Q: An exposed isoleucine, beside a loop bearing a methionine and a leucine, marks this site on a eukaryotic ACB domain-containing protein. How does a 77-residue minibinder sit against it?

The target is: MTFEASAEQVKNLKTSPSNDELLELYALYKQGTVGDNTTAKPGMLDIKGKAKWSAWDGKKGIAQEKAKEEYVAFVTSLVTKYGLKA

The starting binder is: SLNFSAAELKRLMRIYEGIFRYYDRVIARTNERIAANGGKDPAAVAADKKLLAEIFAFLEGLQDEYRRFAKRYKELQ

Computed backbone of the complex, before any changes:
Amino acid sequence: MTFEASAEQVKNLKTSPSNDELLELYALYKQGTVGDNTTAKPGMLDIKGKAKWSAWDGKKGIAQEKAKEEYVAFVTSLVTKYGLKA
Amino acid sequence: SLNFSAAELKRLMRIYEGIFRYYDRVIARTNERIAANGGKDPAAVAADKKLLAEIFAFLEGLQDEYRRFAKRYKELQ
């Protein structure tokens, strides 16, 4: 399964992933496509932004290709857990 | 909740902002710990990720309340 195909599969899950699962998807996607997080921390009242920033920052040091592999594996686990729409 | 005066709402919003600033520091220290333990202590990393998830869930609830206070404060102006 390619990285791009896995990203498309996420849109077709029967059940929306949990907030923690969405954060993991986001973090692996950003680490795979951009690499290490070098962006400024979000503002004090941007709680969802802080969560995303924190999740991506926690992937620092993982090579882009490895993060893409982990993304594909994680999506595969979500497909097993939730199933795909018809 | 909608019975608060403008002054009370402003005071509550200031208190919440202090809580957000406090947890900014906790989040930063926790992320530093995750980075330091990466690949070395998976259980410690898992525990810190669970802590972060709990903190963000708590802060989202406070943000929802803060937004309601801010909306009502504007209505009273």
């Amino acid at each position: 399964m390619t990285f791009e195909a896995s990203a498309e599969q996420v849109k077709n899950l029967k059940t929306s992933p949990s907030n923690d699962e969405l954060l993991e998807l986001y973090a692996l996607y950003k680490q795979g496509t951009v690499g290490d997080n070098t962006t400024a921390k979000p503002g004090m009242l941007d709680i969802k932004g802080k969560a995303k920033w924190s999740a991506w920052d926690g992937k620092k040091g993982i090579a882009q290709e490895k993060a893409k592999e982990e993304y594909v594996a994680f999506v595969t686990s979500l497909v097993t857990k939730y199933g795909l729409k018809a | 909740s909608l019975n608060f005066s403008a002054a009370e709402l402003k005071r509550l919003m200031r208190i919440y902002e202090g809580i957000f600033r406090y947890y900014d520091r906790v989040i930063a220290r926790t992320n530093e710990r995750i980075a330091a333990n990466g690949g070395k202590d998976p259980a410690a990393v898992a525990a810190d990720k669970k802590l972060l998830a709990e903190i963000f869930a708590f802060l989202e609830g406070l943000q929802d309340e803060y937004r309601r206070f801010a909306k009502r404060y504007k209505e009273l102006q």

A: Every structure and outcome here is computed, not measured, with each effect inferred by comparing predicted interfaces. The isoleucine is the target's I47, and the binder's F20, L59, E60 and Q63 surround it. Binder E17, F20 and Y66 cover the target loop at M44 and L45, while binder F56 lies against target K50, A51 and S54. Each step edits the best design so far, called the template.

Q: The first step combines I to V at position 27, F to Y at position 56 and L to F at position 59. What happens?

A: The design is far less likely to bind, by the model. In the template, I27 in helix 1 only grazes target S54, while F56 and L59 in helix 2 rest on the target helix running from I47 to S54. The variant cannot be placed reliably. Extra bulk at 56 and 59 may crowd the interface, but no single edit can be blamed.

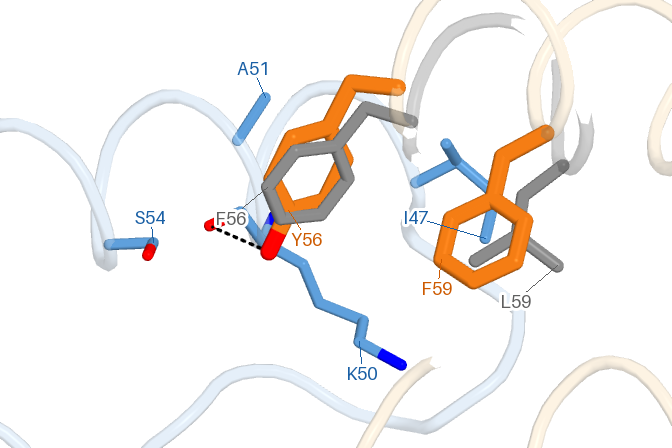
F to Y at position 56 and L to F at position 59, with old side chains in gray, new ones in orange, and target I47, K50, A51 and S54 in blue. The close-ups each come from a single predicted structure, whose polar contacts are dashed; a bond that most other predictions lack is treated as absent in the text.

Q: What about F to V at position 20?

A: Predicted binding is about the same, and the template stays. From helix 1, the phenylalanine reaches target M44, L45 and I47, whereas valine reaches only M44. A smaller hydrophobic side chain appears sufficient here.

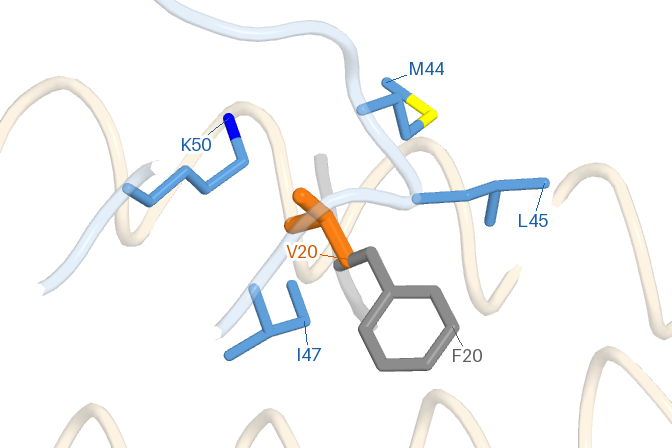
F to V at position 20, with target M44, L45, I47 and K50.

Q: And Q to H at position 63?

A: That is predicted to impair binding. The helix 2 glutamine hydrogen-bonds to the backbone of target L45 and leans on I47. Histidine keeps both interactions and adds packing against L45, while binder I34 gains contact with target G58. These contacts do not explain the decline.

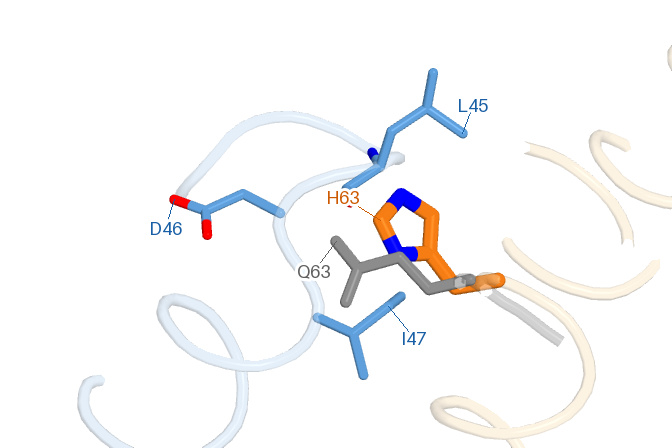
Q to H at position 63, beside target L45, D46 and I47.

Q: How do F to P at position 20, A to V at position 53 and F to L at position 56 fare together?

A: The predicted effect is strongly negative. Both phenylalanines lie against the target in the template, and A53 in helix 2 just brushes target D20. The variant has no dependable bound arrangement. Proline could disrupt helix 1, and leucine could fill the space of the F56 ring poorly, but the effects cannot be separated.

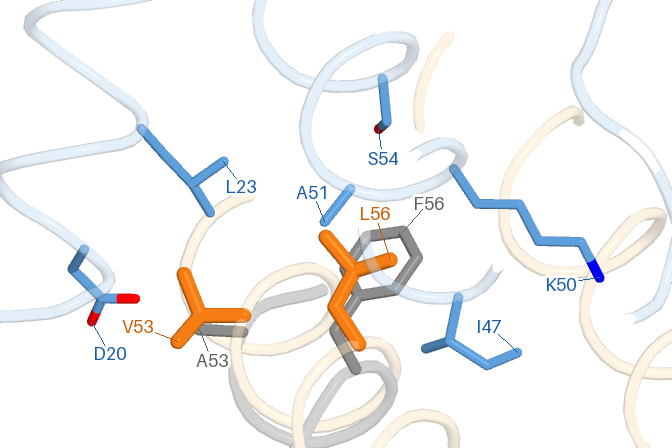
F to L at position 56 and A to V at position 53, overlaid on the template's pose, with target D20, L23, I47, K50, A51 and S54.

Q: What does A to R at position 35 do?

A: It is predicted to improve binding, and R35 enters the template. Alanine at this helix 1 position makes no consistent contact. Arginine forms a salt bridge with target D57 and lies against G58 and K60. Its length and positive charge probably let it use an acidic spot beyond alanine's reach.

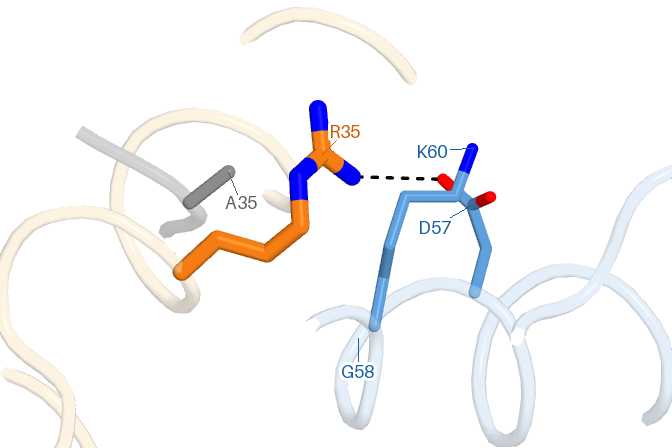
A to R at position 35, with target D57, G58 and K60.

Q: How about N to D at position 31?

A: By the model, this variant is less likely to bind. The helix 1 asparagine both packs against target S54 and hydrogen-bonds to it. Aspartate keeps only the hydrogen bond, and binder R35 loses touch with target G58. A short, charged side chain may pay for shedding water here without gaining a salt bridge in return.

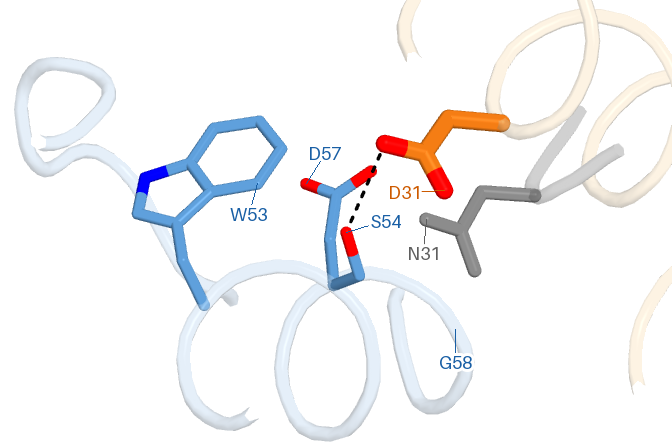
N to D at position 31, near target W53, S54, D57 and G58.

Q: What comes of A to M at position 53?

A: The predicted effect is neutral, so alanine stays. Methionine turns a marginal contact with target D20 into packing against N19, D20 and L23. Covering more of this edge of the site seems to bring little benefit.

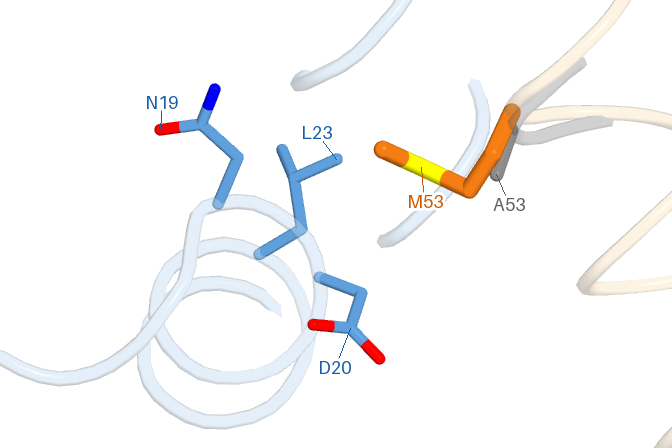
A to M at position 53, with target N19, D20 and L23.

Q: And F to E at position 56?

A: It is predicted to impair binding severely. The ring's packing against target K50, A51 and S54 is given up, and no trustworthy pose emerges. That surface, which offers an alanine methyl and the hydrocarbon stem of a lysine, probably suits a nonpolar ring much better than a carboxylate.

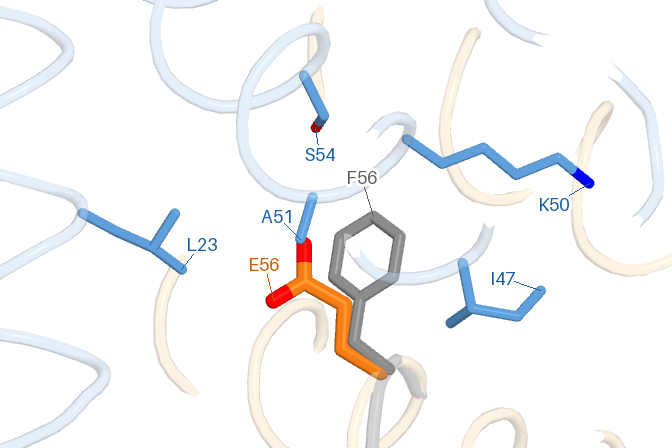
F to E at position 56, overlaid on the template's pose, with target L23, I47, K50, A51 and S54.

Q: What follows from A to D at position 28?

A: The design is about as likely to bind as before, by the model, and the edit is not kept. Alanine in helix 1 scarcely reaches target K41, while aspartate forms a salt bridge with it. An exposed charge pair can be worth little, since water already satisfies both partners, and that may apply here.

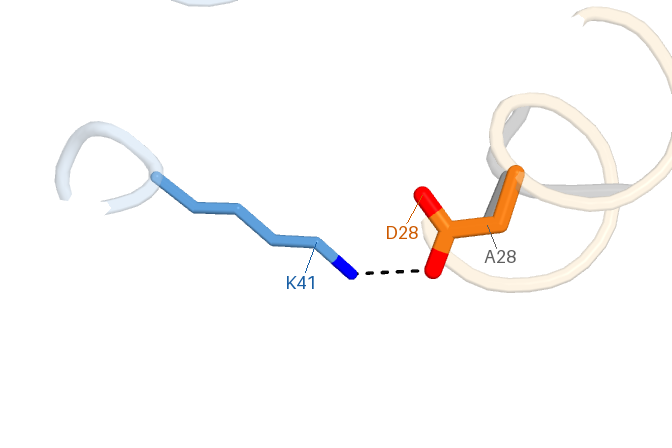
A to D at position 28, beside target K41.

Q: How does R to Y at position 35 turn out?

A: Its predicted effect is negative. Tyrosine still lies against target K60, but loses the salt bridge with D57 and the contact with G58. A salt bridge between binder K49 and target E24 also disappears. The result suggests that arginine's charge matters and that bulk is no substitute.

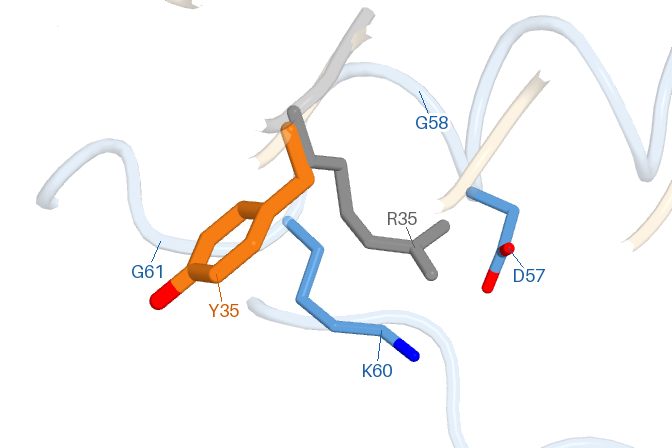
R to Y at position 35, with target D57, G58, K60 and G61.

Q: The next step joins N to E at position 31, I to V at position 34 and G to L at position 38. What is the result?

A: Together they make the design more likely to bind, by the model, and all three pass into the template. E31 keeps asparagine's hydrogen bond and packing with target S54, and adds a salt bridge to K41 and packing against W53, although it sits near the like charge of D57. V34 in helix 1 only skims target G58, as isoleucine does. L38, in a loop, lightly touches target G58 and K60, where glycine has no lasting contact.

Binder R35 loses its contact with target G58, and binder K49 its salt bridge with target E24. Glutamate's longer reach could explain the contrast with aspartate at 31, but this step does not isolate its contribution.

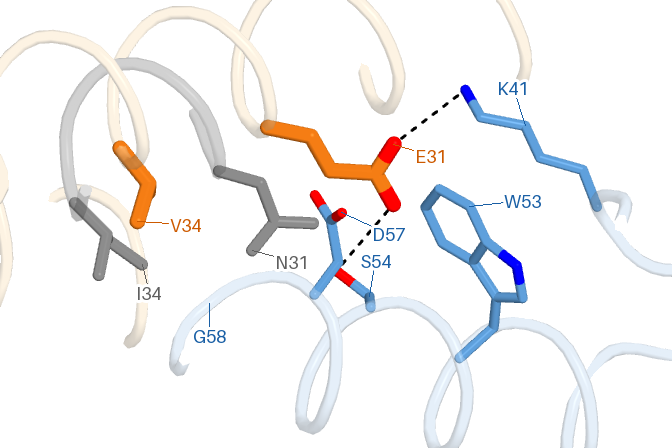
N to E at position 31 and I to V at position 34, with target K41, W53, S54, D57 and G58.

Q: What about F to S at position 56?

A: The model makes this variant much less likely to bind, and gives it no convincing placement. Serine is small and polar, so it presumably leaves bare the patch at target K50, A51 and S54 that phenylalanine covers.

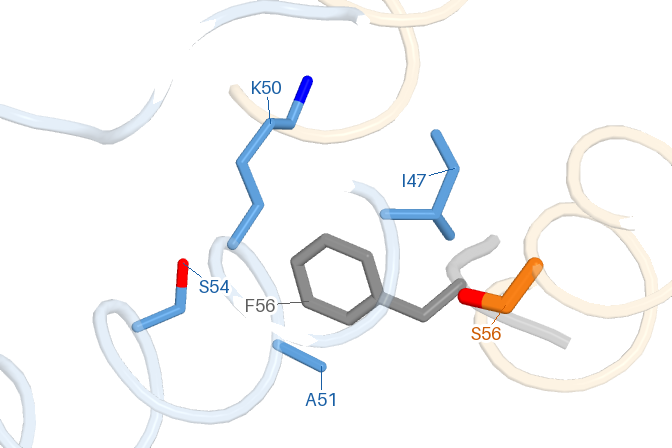
F to S at position 56, with target I47, K50, A51 and S54.

Q: And F to A at position 56?

A: Again the predicted effect is large and negative, with the pose left uncertain. Alanine is nonpolar and favors helices, so serine's polarity is unlikely to be the whole problem. A methyl group probably cannot span the surface that the ring occupies.

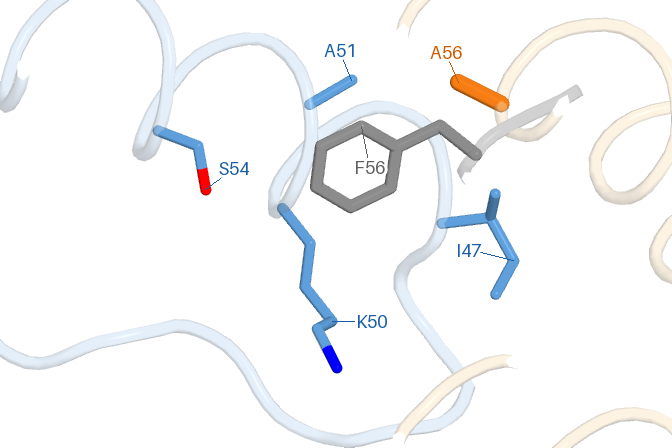
F to A at position 56, facing target I47, K50, A51 and S54.

Q: What of F to I at position 56?

A: This too is predicted to impair binding greatly, leaving no reliable complex to inspect. Isoleucine is sizeable and hydrophobic, but it branches near the backbone and lacks a flat face. The patch around target A51 appears to select for phenylalanine's shape as well as its oiliness.

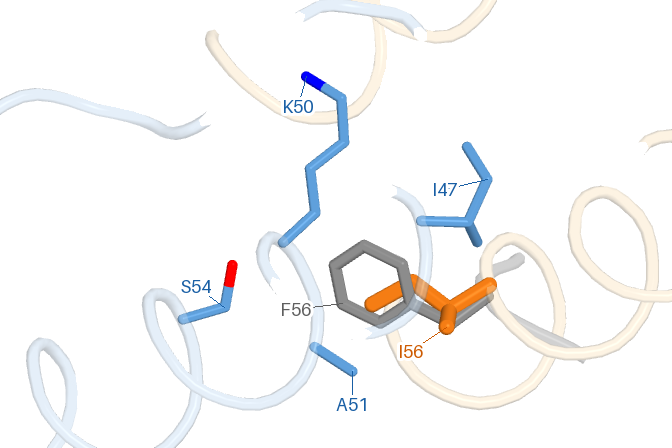
F to I at position 56, alongside target I47, K50, A51 and S54.

Q: How does Q to A at position 63 fare?

A: The predicted effect is positive, and A63 joins the template. Alanine gives up glutamine's hydrogen bond to the backbone of target L45 but still touches I47. Binder R67 now bonds to the L45 backbone instead, binder F56 gains contact with target I47, and binder Y66 with target M44. A small side chain may let helix 2 settle more snugly, which would also fit the poorer result with bulky histidine.

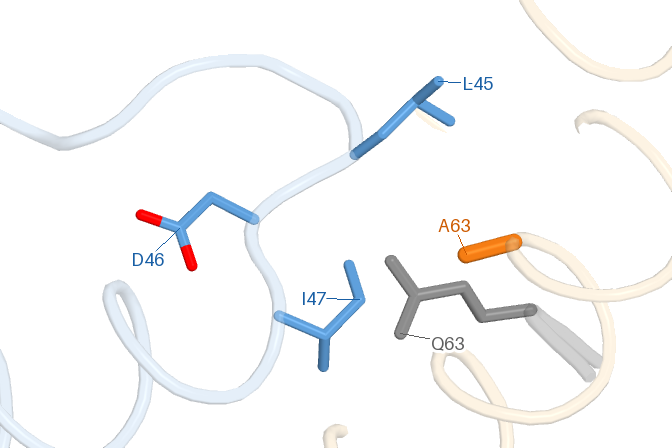
Q to A at position 63, with target L45, D46 and I47.

Q: What happens with A to D at position 63?

A: The design becomes less likely to bind, by the model. Aspartate still meets target I47, but the surrounding contacts shift. Binder E17 and F20 leave target M44 as binder R21 and D24 move against it, and target I47 gains binder F20 while losing F56. A charge beside that hydrophobic residue plausibly unsettles the fit.

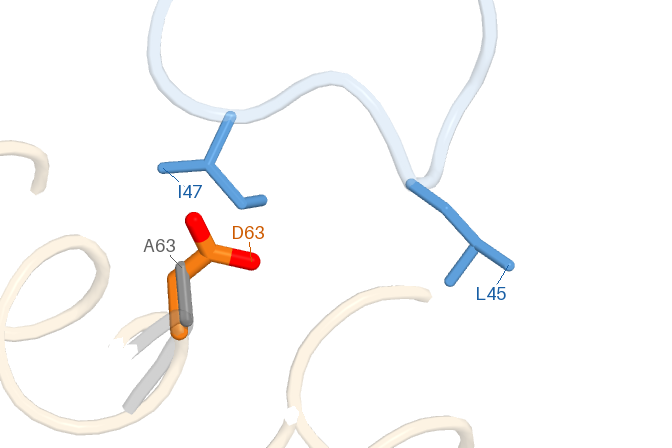
A to D at position 63, with the old binder overlaid on the new pose beside target L45 and I47.

Q: And E to R at position 31?

A: The edit is predicted to impair binding. Arginine keeps the hydrogen bond and packing with target S54 and touches A55, but loses the K41 salt bridge and the W53 contact. Binder R35 also loses its bridge to target D57, and binder F56 its contact with target S54. Those losses seem to outweigh the removal of like-charge pairings, binder E31 with target D57 and binder K49 with target K59.

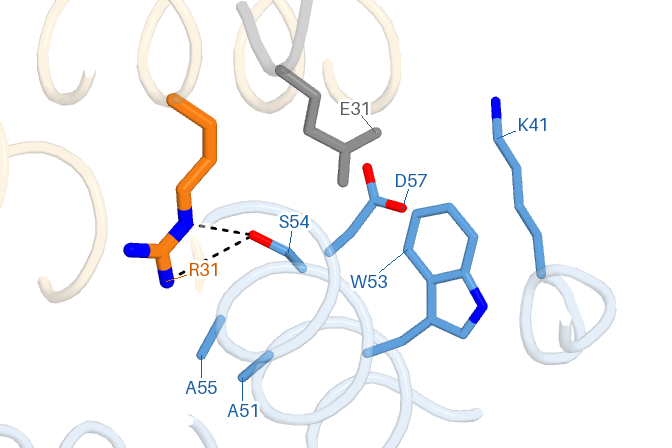
E to R at position 31, with target K41, A51, W53, S54, A55 and D57.

Q: What does Y to I at position 66 do?

A: It has a negative predicted effect. From helix 2, tyrosine spans target M44 and L45, whereas isoleucine reaches only L45. The longer aromatic side chain probably covers this hydrophobic loop more fully.

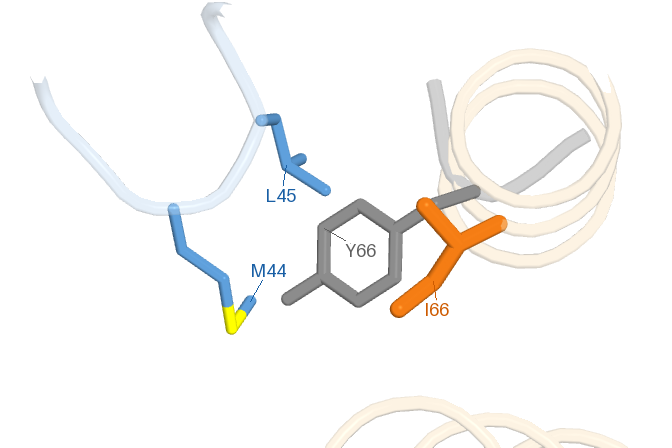
Y to I at position 66, beside target M44 and L45.

Q: How about L to Y at position 59?

A: By the model, that design is less likely to bind. Leucine rests on target I47. Tyrosine does too, adding contact with K50 and a hydrogen bond to the backbone of M44, but binder E17 and Y66 both lose their packing against M44. The larger side chain may win its contacts at its neighbors' expense.

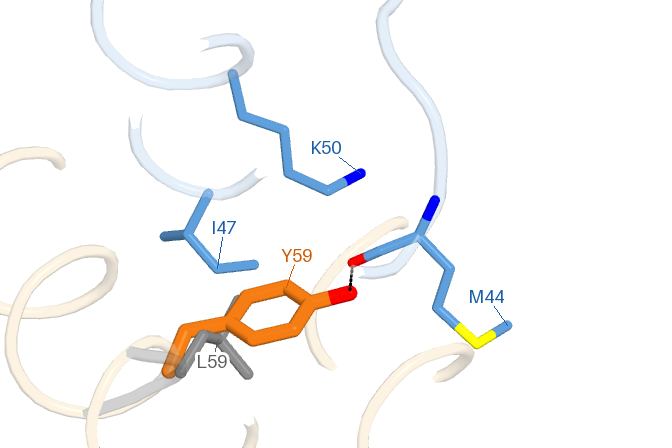
L to Y at position 59, with target M44, I47 and K50.

Q: Which design comes out best overall?

A: It is the template carrying N to E at position 31, I to V at position 34, A to R at position 35, G to L at position 38 and Q to A at position 63. By the model, it is far more likely to bind than the start, and its interface is predicted with confidence.

Its sequence is: SLNFSAAELKRLMRIYEGIFRYYDRVIARTEERVRANLGKDPAAVAADKKLLAEIFAFLEGLADEYRRFAKRYKELQ

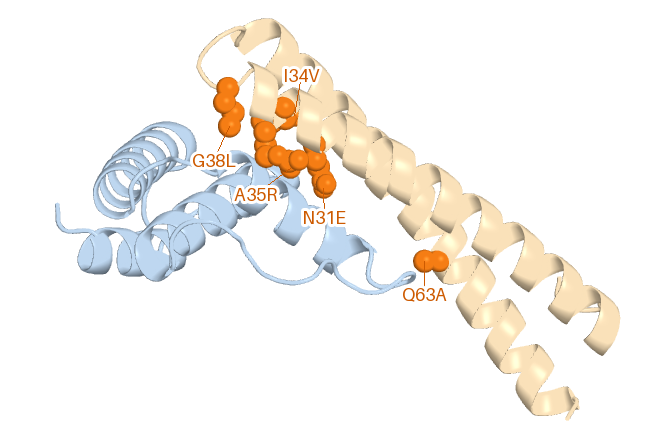
The whole final complex, with the target in pale blue, the binder in pale orange and side chains that differ from the start as orange spheres.

Q: What does this target want from a binder?

A: The predictions favor a closely fitted hydrophobic center. Phenylalanine at binder position 56, against target I47, K50, A51 and S54, is the clearest preference. Around target M44, L45 and I47, they favor leucine at 59, a small alanine at 63 and tyrosine at 66, while position 20 tolerates valine in place of phenylalanine.

Beside that center, they favor long side chains of complementary charge: arginine at 35 for target D57, and glutamate at 31, accompanied by V34 and L38, for target K41. Binder D24 and E60 pair with target K50 and K48, respectively, and binder R67 bonds to the target's L45 backbone, though no step tests those three.

The predictions argue against small, charged or branched replacements at 56, tyrosine at 35 or 59, histidine or aspartate at 63, aspartate or arginine at 31, and isoleucine at 66. Extra contacts from 28 and 53 make little predicted difference, so a new contact is best judged by how the whole interface fares with it.